Designing a minibinder against AdaA

A histidine ringed by methionines and leucines marks this site on AdaA, a bifunctional transcriptional activator and DNA repair enzyme from Vibrionaceae. The surrounding surface is mostly helical and nonpolar, with a pair of arginines at one end. Every structure here is computed and every verdict on binding is inferred from those models, with nothing measured.

The target sequence, possibly one domain of the protein: MDKDSSQTLKRQRVYNVLKDNTARLHNEIWQDNGLGSAVWSNSHGSASYEKPGHHTLSFYLSGGQNTKRCLSGGDMFGGEDKLCLMPTDHRSQWSFADPFSFFHFYFEQKHLQNFAEQVFDKEGRHIELKECTFVDDPFVNQLVRQTMLQLDWESDTDKLMMSHAQQMLLLHLVRRYCQLPLQLPQSQGGLSPQNQRLVMEYIESHLMQSFTLADLATLTQLSEFHFARMFKTSFDCTPHQYVLSRRIARAKDLLQENILPLAEIAMACGFSSQQHLSQQFKQRVGMTPAAFRKAQNRR

The starting binder, 70 residues long: SEERREELEEEFREFEEESSRFLLERAKQIFDSGDFSDDSSLIKIYQMLAERQKKFLKSIAKELEEEEKS

A model of the two together, with the target as the first chain:
């Protein structure tokens, strides 16, 4: 039976496509759990990948300006420090005319699923790696060049540090280059679309009133801790910052109508006083409410 | 000796397991803090793991040197 993890991964389609063609293998390392890395070079030829059945991270170490991915809508050209991500169902054609070298990291869907479940507390069964071609990523650059390439790939003691670096790549990929289908509400990184709408509607209808983080968390059936974290992921700000922004936006609308005194606008937008409104408005808008109204209604 | 070799292999295995747990715990702490974009914190985890392994290997080497002198 040839399904053992280490031997099976050495026969992965991308590795075998390169090994059975013009590429030259310079270094390789394989972990017991099936993770693998390799350094290759090539100079002239072509390569095609057709649903390799595993994921590949490709990072260009030198050259590659005349290495291209052939696309019907226009070819893309590589270069030093460029990153490609090739998922399990990836299909691509590549041609190259000049010497270049590249780093490969080989991993399977199970590795992504395990990290999503163990580290991110997310349902990982449907995690998908995004396909990327010739993008820049400073973290991958730093990890590959400053750590992984500096290790002795034949040393048993460095094999553990290589495993740690490979796990750091997986963490980075799950965080930055993976998506869950449908962006489900149970996404561990943010509020569901339904809960986002519920929170936004509640805040908008209660701008005049005092409410707490606990009130918002109760709406979504989350603890205050999880609600605050998920809210920031979804809205890129804290709940308090969001409420303040909505109050300021409403104040701008009322100032433009030019009907209510500033004291009444402050109360209508949930500020404790006209002074409170003025302070917050100036801080966020760059001028006082009075100046804003004068500027907006000048004729 | 064969007994000592087995003891060292067990110590390495235990160190590897602890190092893997350390990595996962620290990564989870960073993500649970609410900001998932801090790449510098991930690099610091790797550096801490490297220092831990360096100290472990020095400890093992010192034990072996003292055993050879006795």
């Amino acid at each position: 039976m040839d399904k053992d993890s280490s031997q099976t991964l050495k026969r992965q389609r991308v590795y075998n496509v390169l090994k059975d063609n013009t590429a030259r293998l310079h270094n390789e390392i394989w972990q017991d759990n099936g993770l693998g890395s390799a350094v290759w070079s090539n100079s002239h030829g072509s390569a095609s990948y057709e649903k390799p059945g595993h994921h590949t991270l490709s990072f260009y170490l030198s050259g590659g300006q005349n290495t291209k991915r052939c696309l019907s809508g226009g070819d893309m050209f590589g270069g030093e420090d460029k990153l490609c991500l090739m998922p399990t169902d990836h299909r691509s054609q590549w041609s190259f005319a000049d010497p270049f070298s590249f780093f490969h990291f080989y991993f399977e869907q199970k590795h992504l699923q395990n990290f999503a479940e163990q580290v991110f507390d997310k349902e990982g069964r449907h995690i998908e790696l995004k396909e990327c071609t010739f993008v820049d990523d400073p973290f991958v650059n730093q990890l590959v060049r400053q750590t992984m390439l500096q290790l002795d790939w034949e040393s048993d003691t460095d094999k553990l540090m290589m495993s740690h670096a490979q796990q750091m790549l997986l963490l980075h990929l799950v965080r930055r280059y993976c998506q869950l289908p449908l962006q489900l509400p149970q996404s561990q990184g943010g509020l569901s679309p339904q809960n986002q709408r519920l929170v936004m509607e509640y805040i908008e209808s209660h701008l005049m009133q005092s409410f707490t983080l606990a009130d918002l968390a109760t709406l979504t059936q989350l603890s205050e801790f999880h609600f605050a974290r998920m809210f920031k992921t979804s809205f890129d700000c804290t709940p308090h910052q969001y409420v303040l922004s909505r109050r300021i936006a409403r104040a701008k609308d009322l100032l433009q109508e030019n009907i209510l005194p500033l004291a009444e606008i402050a109360m209508a937008c949930g500020f404790s006083s006209q002074q409170h409104l003025s302070q917050q408005f100036k801080q966020r808008v760059g001028m006082t409410p009075a100046a804003f109204r004068k500027a907006q209604n000048r004729r | 000796s064969e007994e000592r070799r087995e003891e060292l292999e067990e110590e390495f295995r235990e160190f590897e397991e602890e190092s893997s747990r350390f990595l996962l715990e620290r990564a989870k702490q960073i993500f649970d803090s609410g900001d998932f974009s801090d790449d510098s914190s991930l690099i610091k985890i790797y550096q801490m793991l490297a220092e831990r392994q360096k100290k472990f290997l020095k400890s093992i080497a010192k034990e072996l040197e003292e055993e050879e002198k006795s």

The binder lays two helices across the site. From the first, Leu23 rests on the target's His164, Gln167 and Met168, and Phe31 on Val119, Phe120 and Arg175. From the second, Tyr46 sits among Thr147, Met161, His164 and Ala165, while Asp39 forms salt bridges with Arg175 and Arg176. Each step mutates the template, meaning the best design so far, and is compared with it. Mutated residues are always the binder's, and their contact partners are the target's.

The first step pairs Leu23→Ile with Leu57→Ile and scores far below the template. Leu23 lay against His164, Gln167 and Met168, and Leu57 against Thr157, but the variant has no reliable pose. Isoleucine branches closer to the backbone and may fit less well, though either mutation could be responsible.

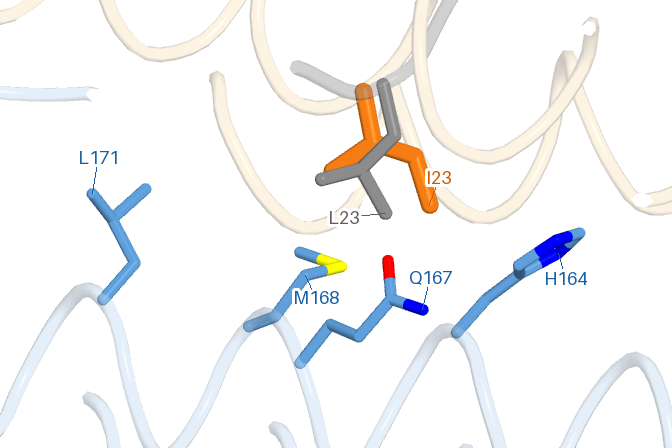
Leu23→Ile beside His164, Gln167 and Met168, with the old side chain in gray, the new in orange and the target's residues in blue. The close-ups each come from a single predicted structure, whose polar contacts are dashed; the text follows the consensus of the predictions, so the two can differ.

Phe31→Lys with Asp32→Glu is disfavored by the calculation. Lys31 still reaches Val119 and Phe120 but loses Arg175, although binder Ser37 gains a backbone hydrogen bond to that arginine and Phe36 picks up Leu171. A positive charge plausibly suits this greasy, arginine-edged patch less than a ring does. Position 32 has no lasting contact in either form.

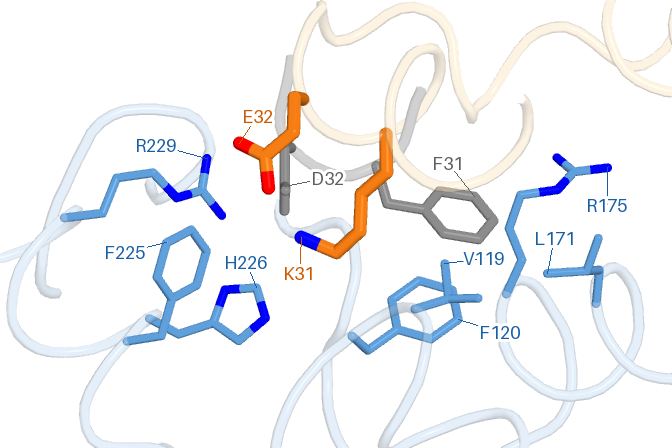
Phe31→Lys and Asp32→Glu, with Val119, Phe120, Leu171 and Arg175.

Next come Phe31→Ile, Asp38→Val and Gln53→His, which together score below the template. Ile31 keeps Phe120 and finds Leu171, but gives up Val119 and Arg175. Val38 leans on Arg175, which the aspartate only grazed, and His53 preserves the glutamine's hydrogen bond to the Thr157 backbone. Binder Lys28 also gains a salt bridge to Asp121. The missing ring at 31 is the likeliest cost.

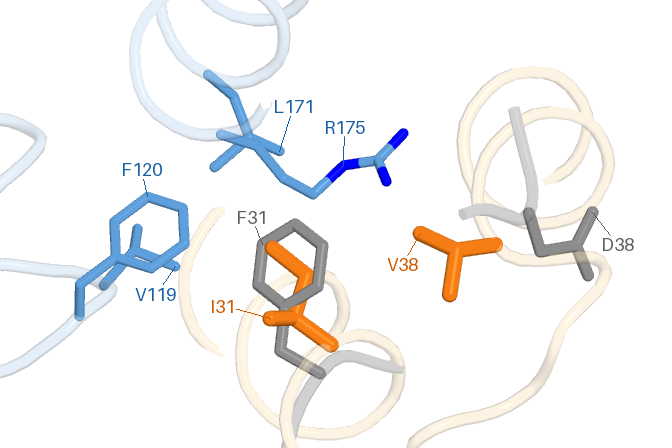
Phe31→Ile and Asp38→Val near Val119, Phe120, Leu171 and Arg175, with the old binder laid onto the new pose.

With Glu16→Lys, Asp32→Gln and Asp38→Val, the design scores above the template. Lys16 lies on Leu160 as the glutamate did, Gln32 stays clear of the target, and Val38 again settles against Arg175. The added packing may help, as may the removal of negative charge, but the effects cannot be separated. All three mutations enter the template.

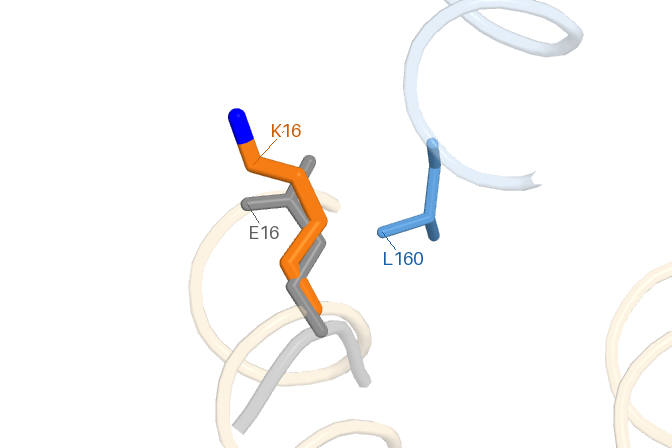
Glu16→Lys beside Leu160.

The calculation strongly disfavors Phe12→Asn with Leu23→His. Phe12 only brushed Asp156, whereas Leu23 occupied the middle of the interface, and no dependable complex emerges. A polar ring against Met168 is the more natural suspect.

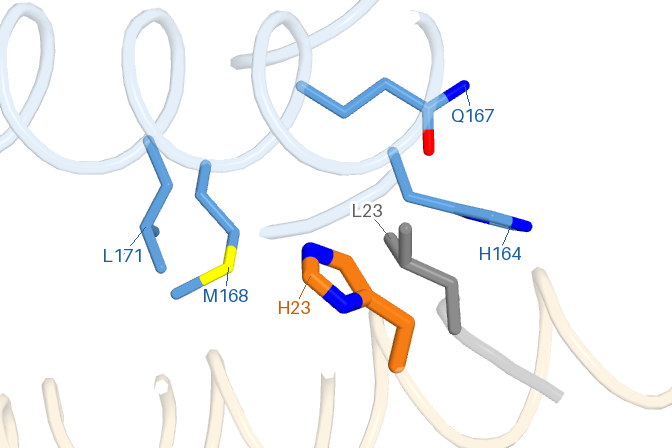
Leu23→His among His164, Gln167, Met168 and Leu171.

Tyr46→Glu, Ala50→Ser and Leu57→Ala score far below the template, and the binder's placement becomes uncertain. Tyr46 filled the hollow lined by Thr147, Met161, His164 and Ala165, Ala50 touched Met161, and Leu57 covered Thr157. All lose nonpolar character, and burying a carboxylate in place of the tyrosine is probably especially costly.

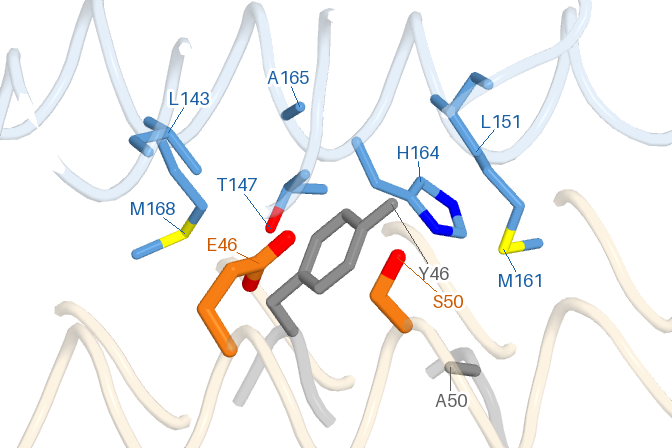
Tyr46→Glu and Ala50→Ser, with Thr147, Met161, His164 and Ala165.

Combining Glu11→Arg, Phe22→Ile and Asp39→Ser leaves the score about level, and the template stays. Positions 11 and 22 have no persistent contact before or after. Ser39 keeps the aspartate's contact with Phe139 but drops the salt bridge to Arg175. That ion pair seems dispensable, perhaps because water competes for it.

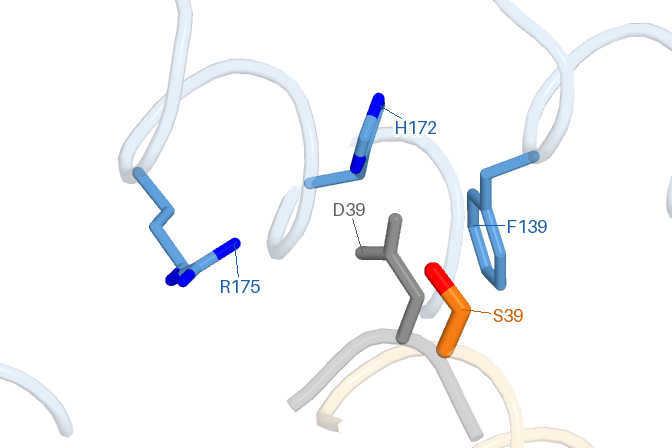
Asp39→Ser near Phe139, His172 and Arg175.

The set Lys16→Arg, Ile43→Val and Gln53→Asn is heavily disfavored. Arg16 stays on Leu160 and adds a salt bridge to the target's Asp32, and binder Ser20 gains a hydrogen bond to Gln167. However, Val43 only skims Phe139 and Met168, where isoleucine pressed on Phe139 and Gln142. Asn53 touches Leu160 and Met161 but loses the bond to the Thr157 backbone. Both shortened side chains appear to lack the necessary reach.

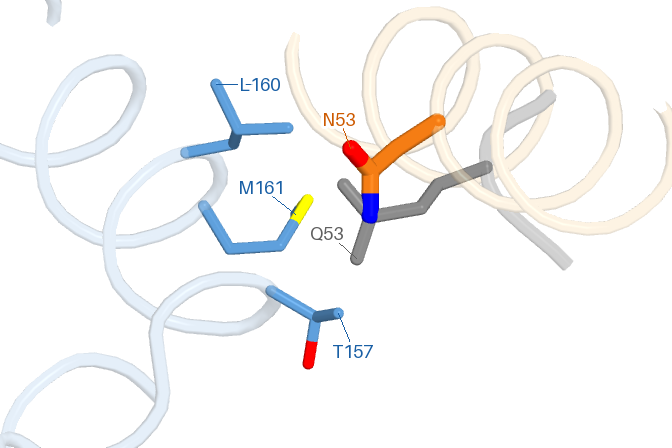
Gln53→Asn with Thr157, Leu160 and Met161.

Leu23→Ala and Leu49→Phe together score well below the template. Both leucines bordered His164, and the variant cannot be placed with confidence. Alanine would leave a gap over Met168, while phenylalanine may crowd the histidine.

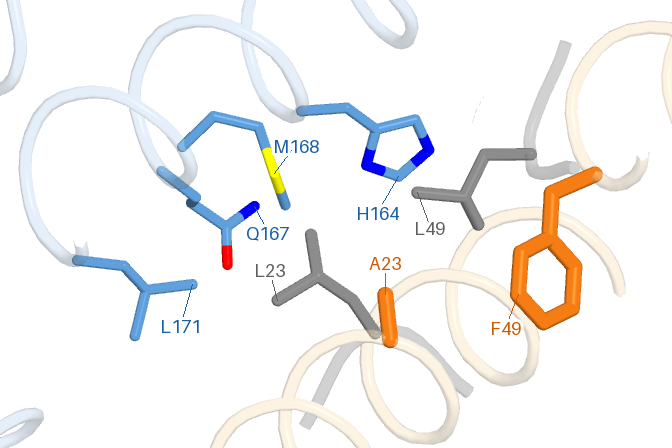
Leu23→Ala and Leu49→Phe around His164, Gln167 and Met168, with the variant laid onto the earlier pose.

Phe31→Tyr with Leu57→Tyr makes little difference to the calculation, so neither is kept. Tyr31 matches the phenylalanine's contacts in this template, with Val119, Phe120, Leu171 and Arg175, and Tyr57 still rests on Thr157. This supports a preference for an aromatic ring at 31 and suggests there is room to spare at 57.

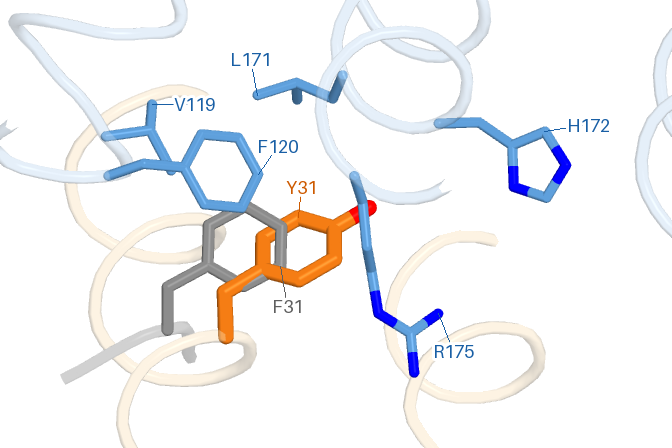
Phe31→Tyr among Val119, Phe120, Leu171 and Arg175.

For Leu42→Tyr with Leu49→Asn, the score falls far below the template's. Leu42 sat between Phe139 and Met168, and Leu49 on His164, but the new model offers no trustworthy pose. Tyrosine may be too bulky for the first space, and asparagine too polar for the second.

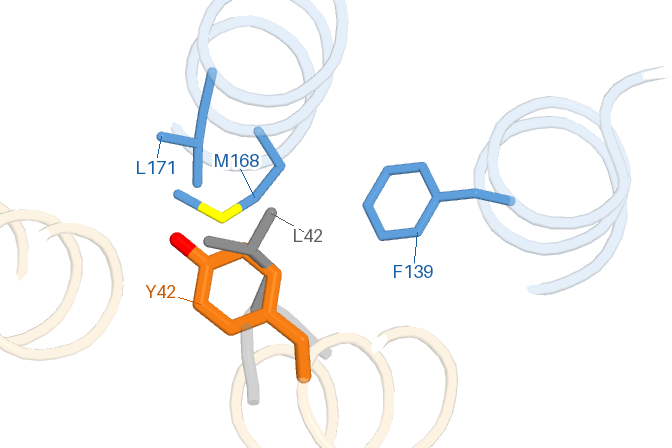
Leu42→Tyr beside Phe139, Met168 and Leu171.

Leu42→Gln, Tyr46→Ala and Leu57→Phe are sharply disfavored, and the binding mode is unresolved. Glutamine would bring an amide against Phe139 and Met168, and alanine would vacate the hollow beside Met161. Since position 57 accepted tyrosine, the other two mutations are the likelier causes.

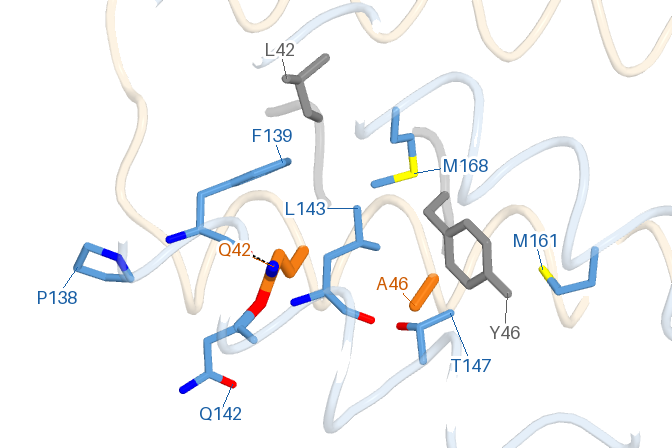
Tyr46→Ala and Leu42→Gln, with Phe139, Thr147, Met161 and Met168.

A step with Ile43→Val and Gln53→Asp scores far below the template. Val43 again makes only glancing contact. Asp53 touches Leu160 and trades the Thr157 backbone bond for one to His164, while binder Leu23 loses its hold on that histidine. Ser20 bonds to Gln167 once more. Because this step shares Val43 with the Asn53 variant, the blame cannot be divided between positions 43 and 53.

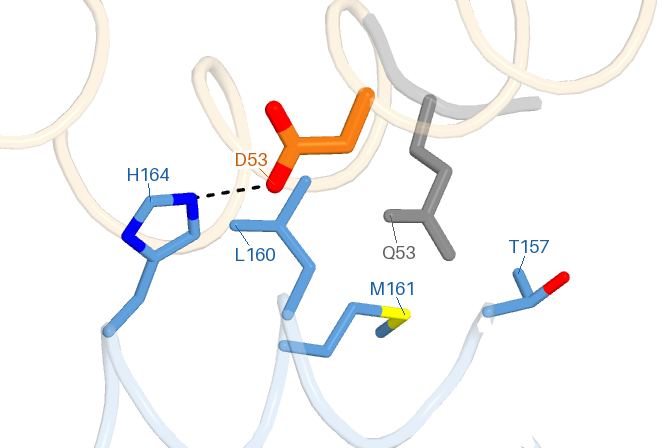
Gln53→Asp near Thr157, Leu160, Met161 and His164.

The calculation favors Arg4→Phe, Ser20→Asn and Gln53→His. Asn20 forms a hydrogen bond to Gln167, where the template's serine had no regular partner. His53 keeps the backbone bond to Thr157 and the contact with Met161, and now also lies against the threonine. Position 4 remains off the interface, while binder Lys28 reaches Gln118 and Tyr46 reaches Met168. All three mutations are carried forward, with the credit undivided. His53 and Val38, now both in the template, earlier accompanied Ile31, which adds to the suspicion on that isoleucine.

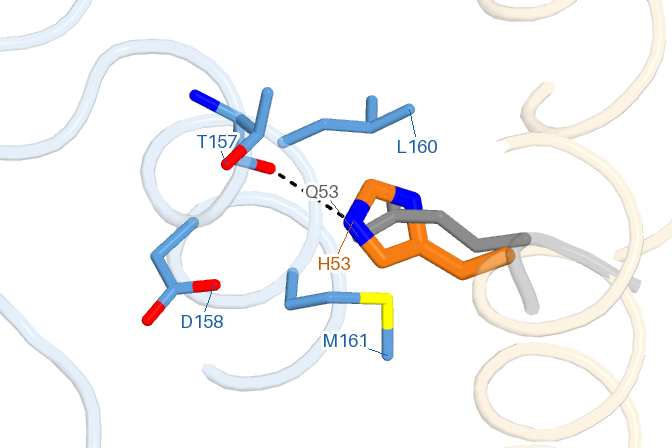
Gln53→His with Thr157, Asp158, Leu160 and Met161.

Ala27→Phe, Phe31→Ile and His53→Val bring the score far below the template's. Phe27 extends beyond the alanine's Val119 and Leu171 to Phe115, Gln167 and Met168, and binder Ile45 gains Met168. Yet binder Leu23 loses Met168, Leu24 loses Phe115 and Lys28 loses Gln118, so the large ring appears to displace its neighbors. Ile31 also lets go of Arg175, and Val53 retains only Met161, having no side-chain group that can bond to Thr157.

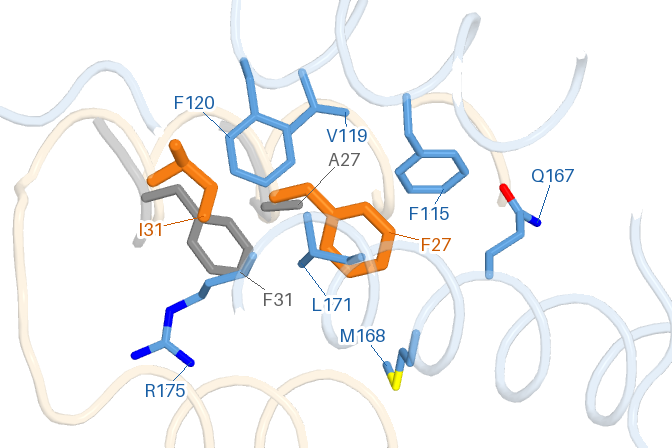
Phe31→Ile and Ala27→Phe near Phe115, Val119, Phe120 and Leu171, with the old binder laid onto the new pose.

Ser40→Glu with Ile45→Leu is favored by the calculation. Position 40 has no stable contact either way, but Leu45 sits firmly on Met168, which isoleucine hardly reached. Binder His53 adds Leu160, while Lys28 leaves Gln118. Leucine's more distant branch plausibly fits the methionine better, though the glutamate may contribute too. Both mutations join the template.

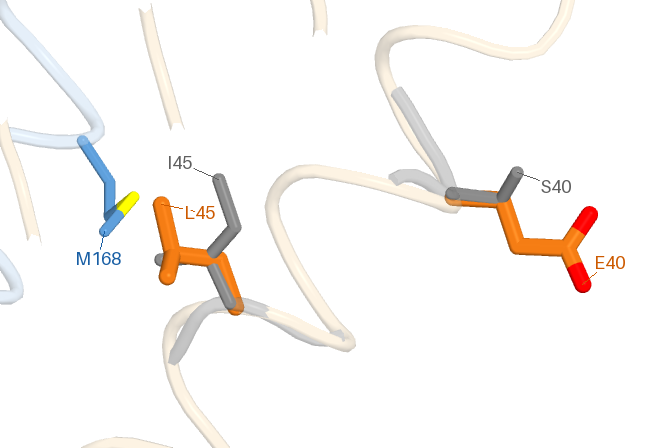
Ile45→Leu and Ser40→Glu, with Met168.

Ala27→Glu with Tyr46→Phe scores far below the template and yields no convincing pose. Glutamate would push a charge against Val119 and Leu171, where alanine fitted. Phenylalanine lacks the hydroxyl with which Tyr46, in this template, bonds to the Met161 backbone. Either change could account for the result.

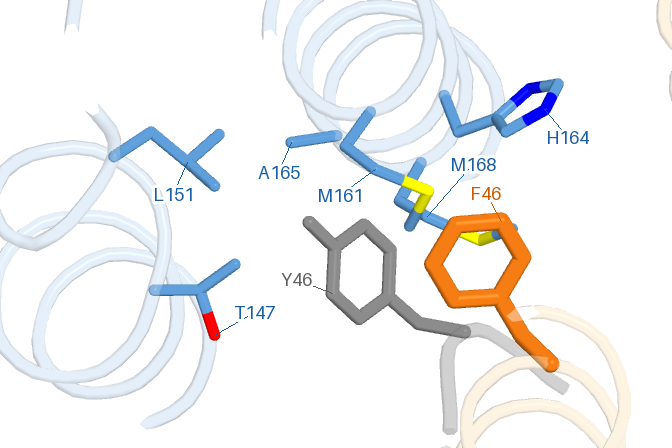
Tyr46→Phe among Thr147, Met161, His164 and Ala165, with the variant laid onto the earlier pose.

The best design carries Arg4→Phe, Glu16→Lys, Ser20→Asn, Asp32→Gln, Asp38→Val, Ser40→Glu, Ile45→Leu and Gln53→His. It scores far above the starting binder, and its interface is predicted with confidence.

Its sequence: SEEFREELEEEFREFKEESNRFLLERAKQIFQSGDFSVDESLIKLYQMLAERHKKFLKSIAKELEEEEKS

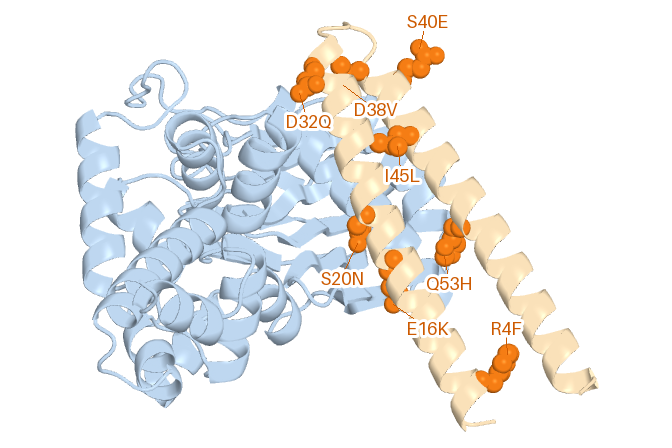
The whole final complex, with the target in pale blue, the binder in pale orange and the side chains that differ from the start as orange spheres.

The predictions favor a closely fitted nonpolar core around the target's His164 and Met168, though every preference is inferred from grouped mutations. On the binder, that means leucine at 23, 42, 45 and 49, isoleucine at 43 against Phe139, and tyrosine at 46, filling its hollow and bonding to the Met161 backbone. Position 27 appears to need a small nonpolar residue, and position 31 an aromatic ring spanning Val119, Phe120, Leu171 and Arg175.

Around that core, the favored designs have histidine or glutamine at 53 to reach the Thr157 backbone, asparagine at 20 for Gln167, and valine at 38 against Arg175. The Asp39 salt bridge and the exact side chain at 57 seem to matter less. The calculations argue against putting charged or polar groups in the core, shortening the side chains at 43 and 53, and adding bulk that gains contacts at its neighbors' expense.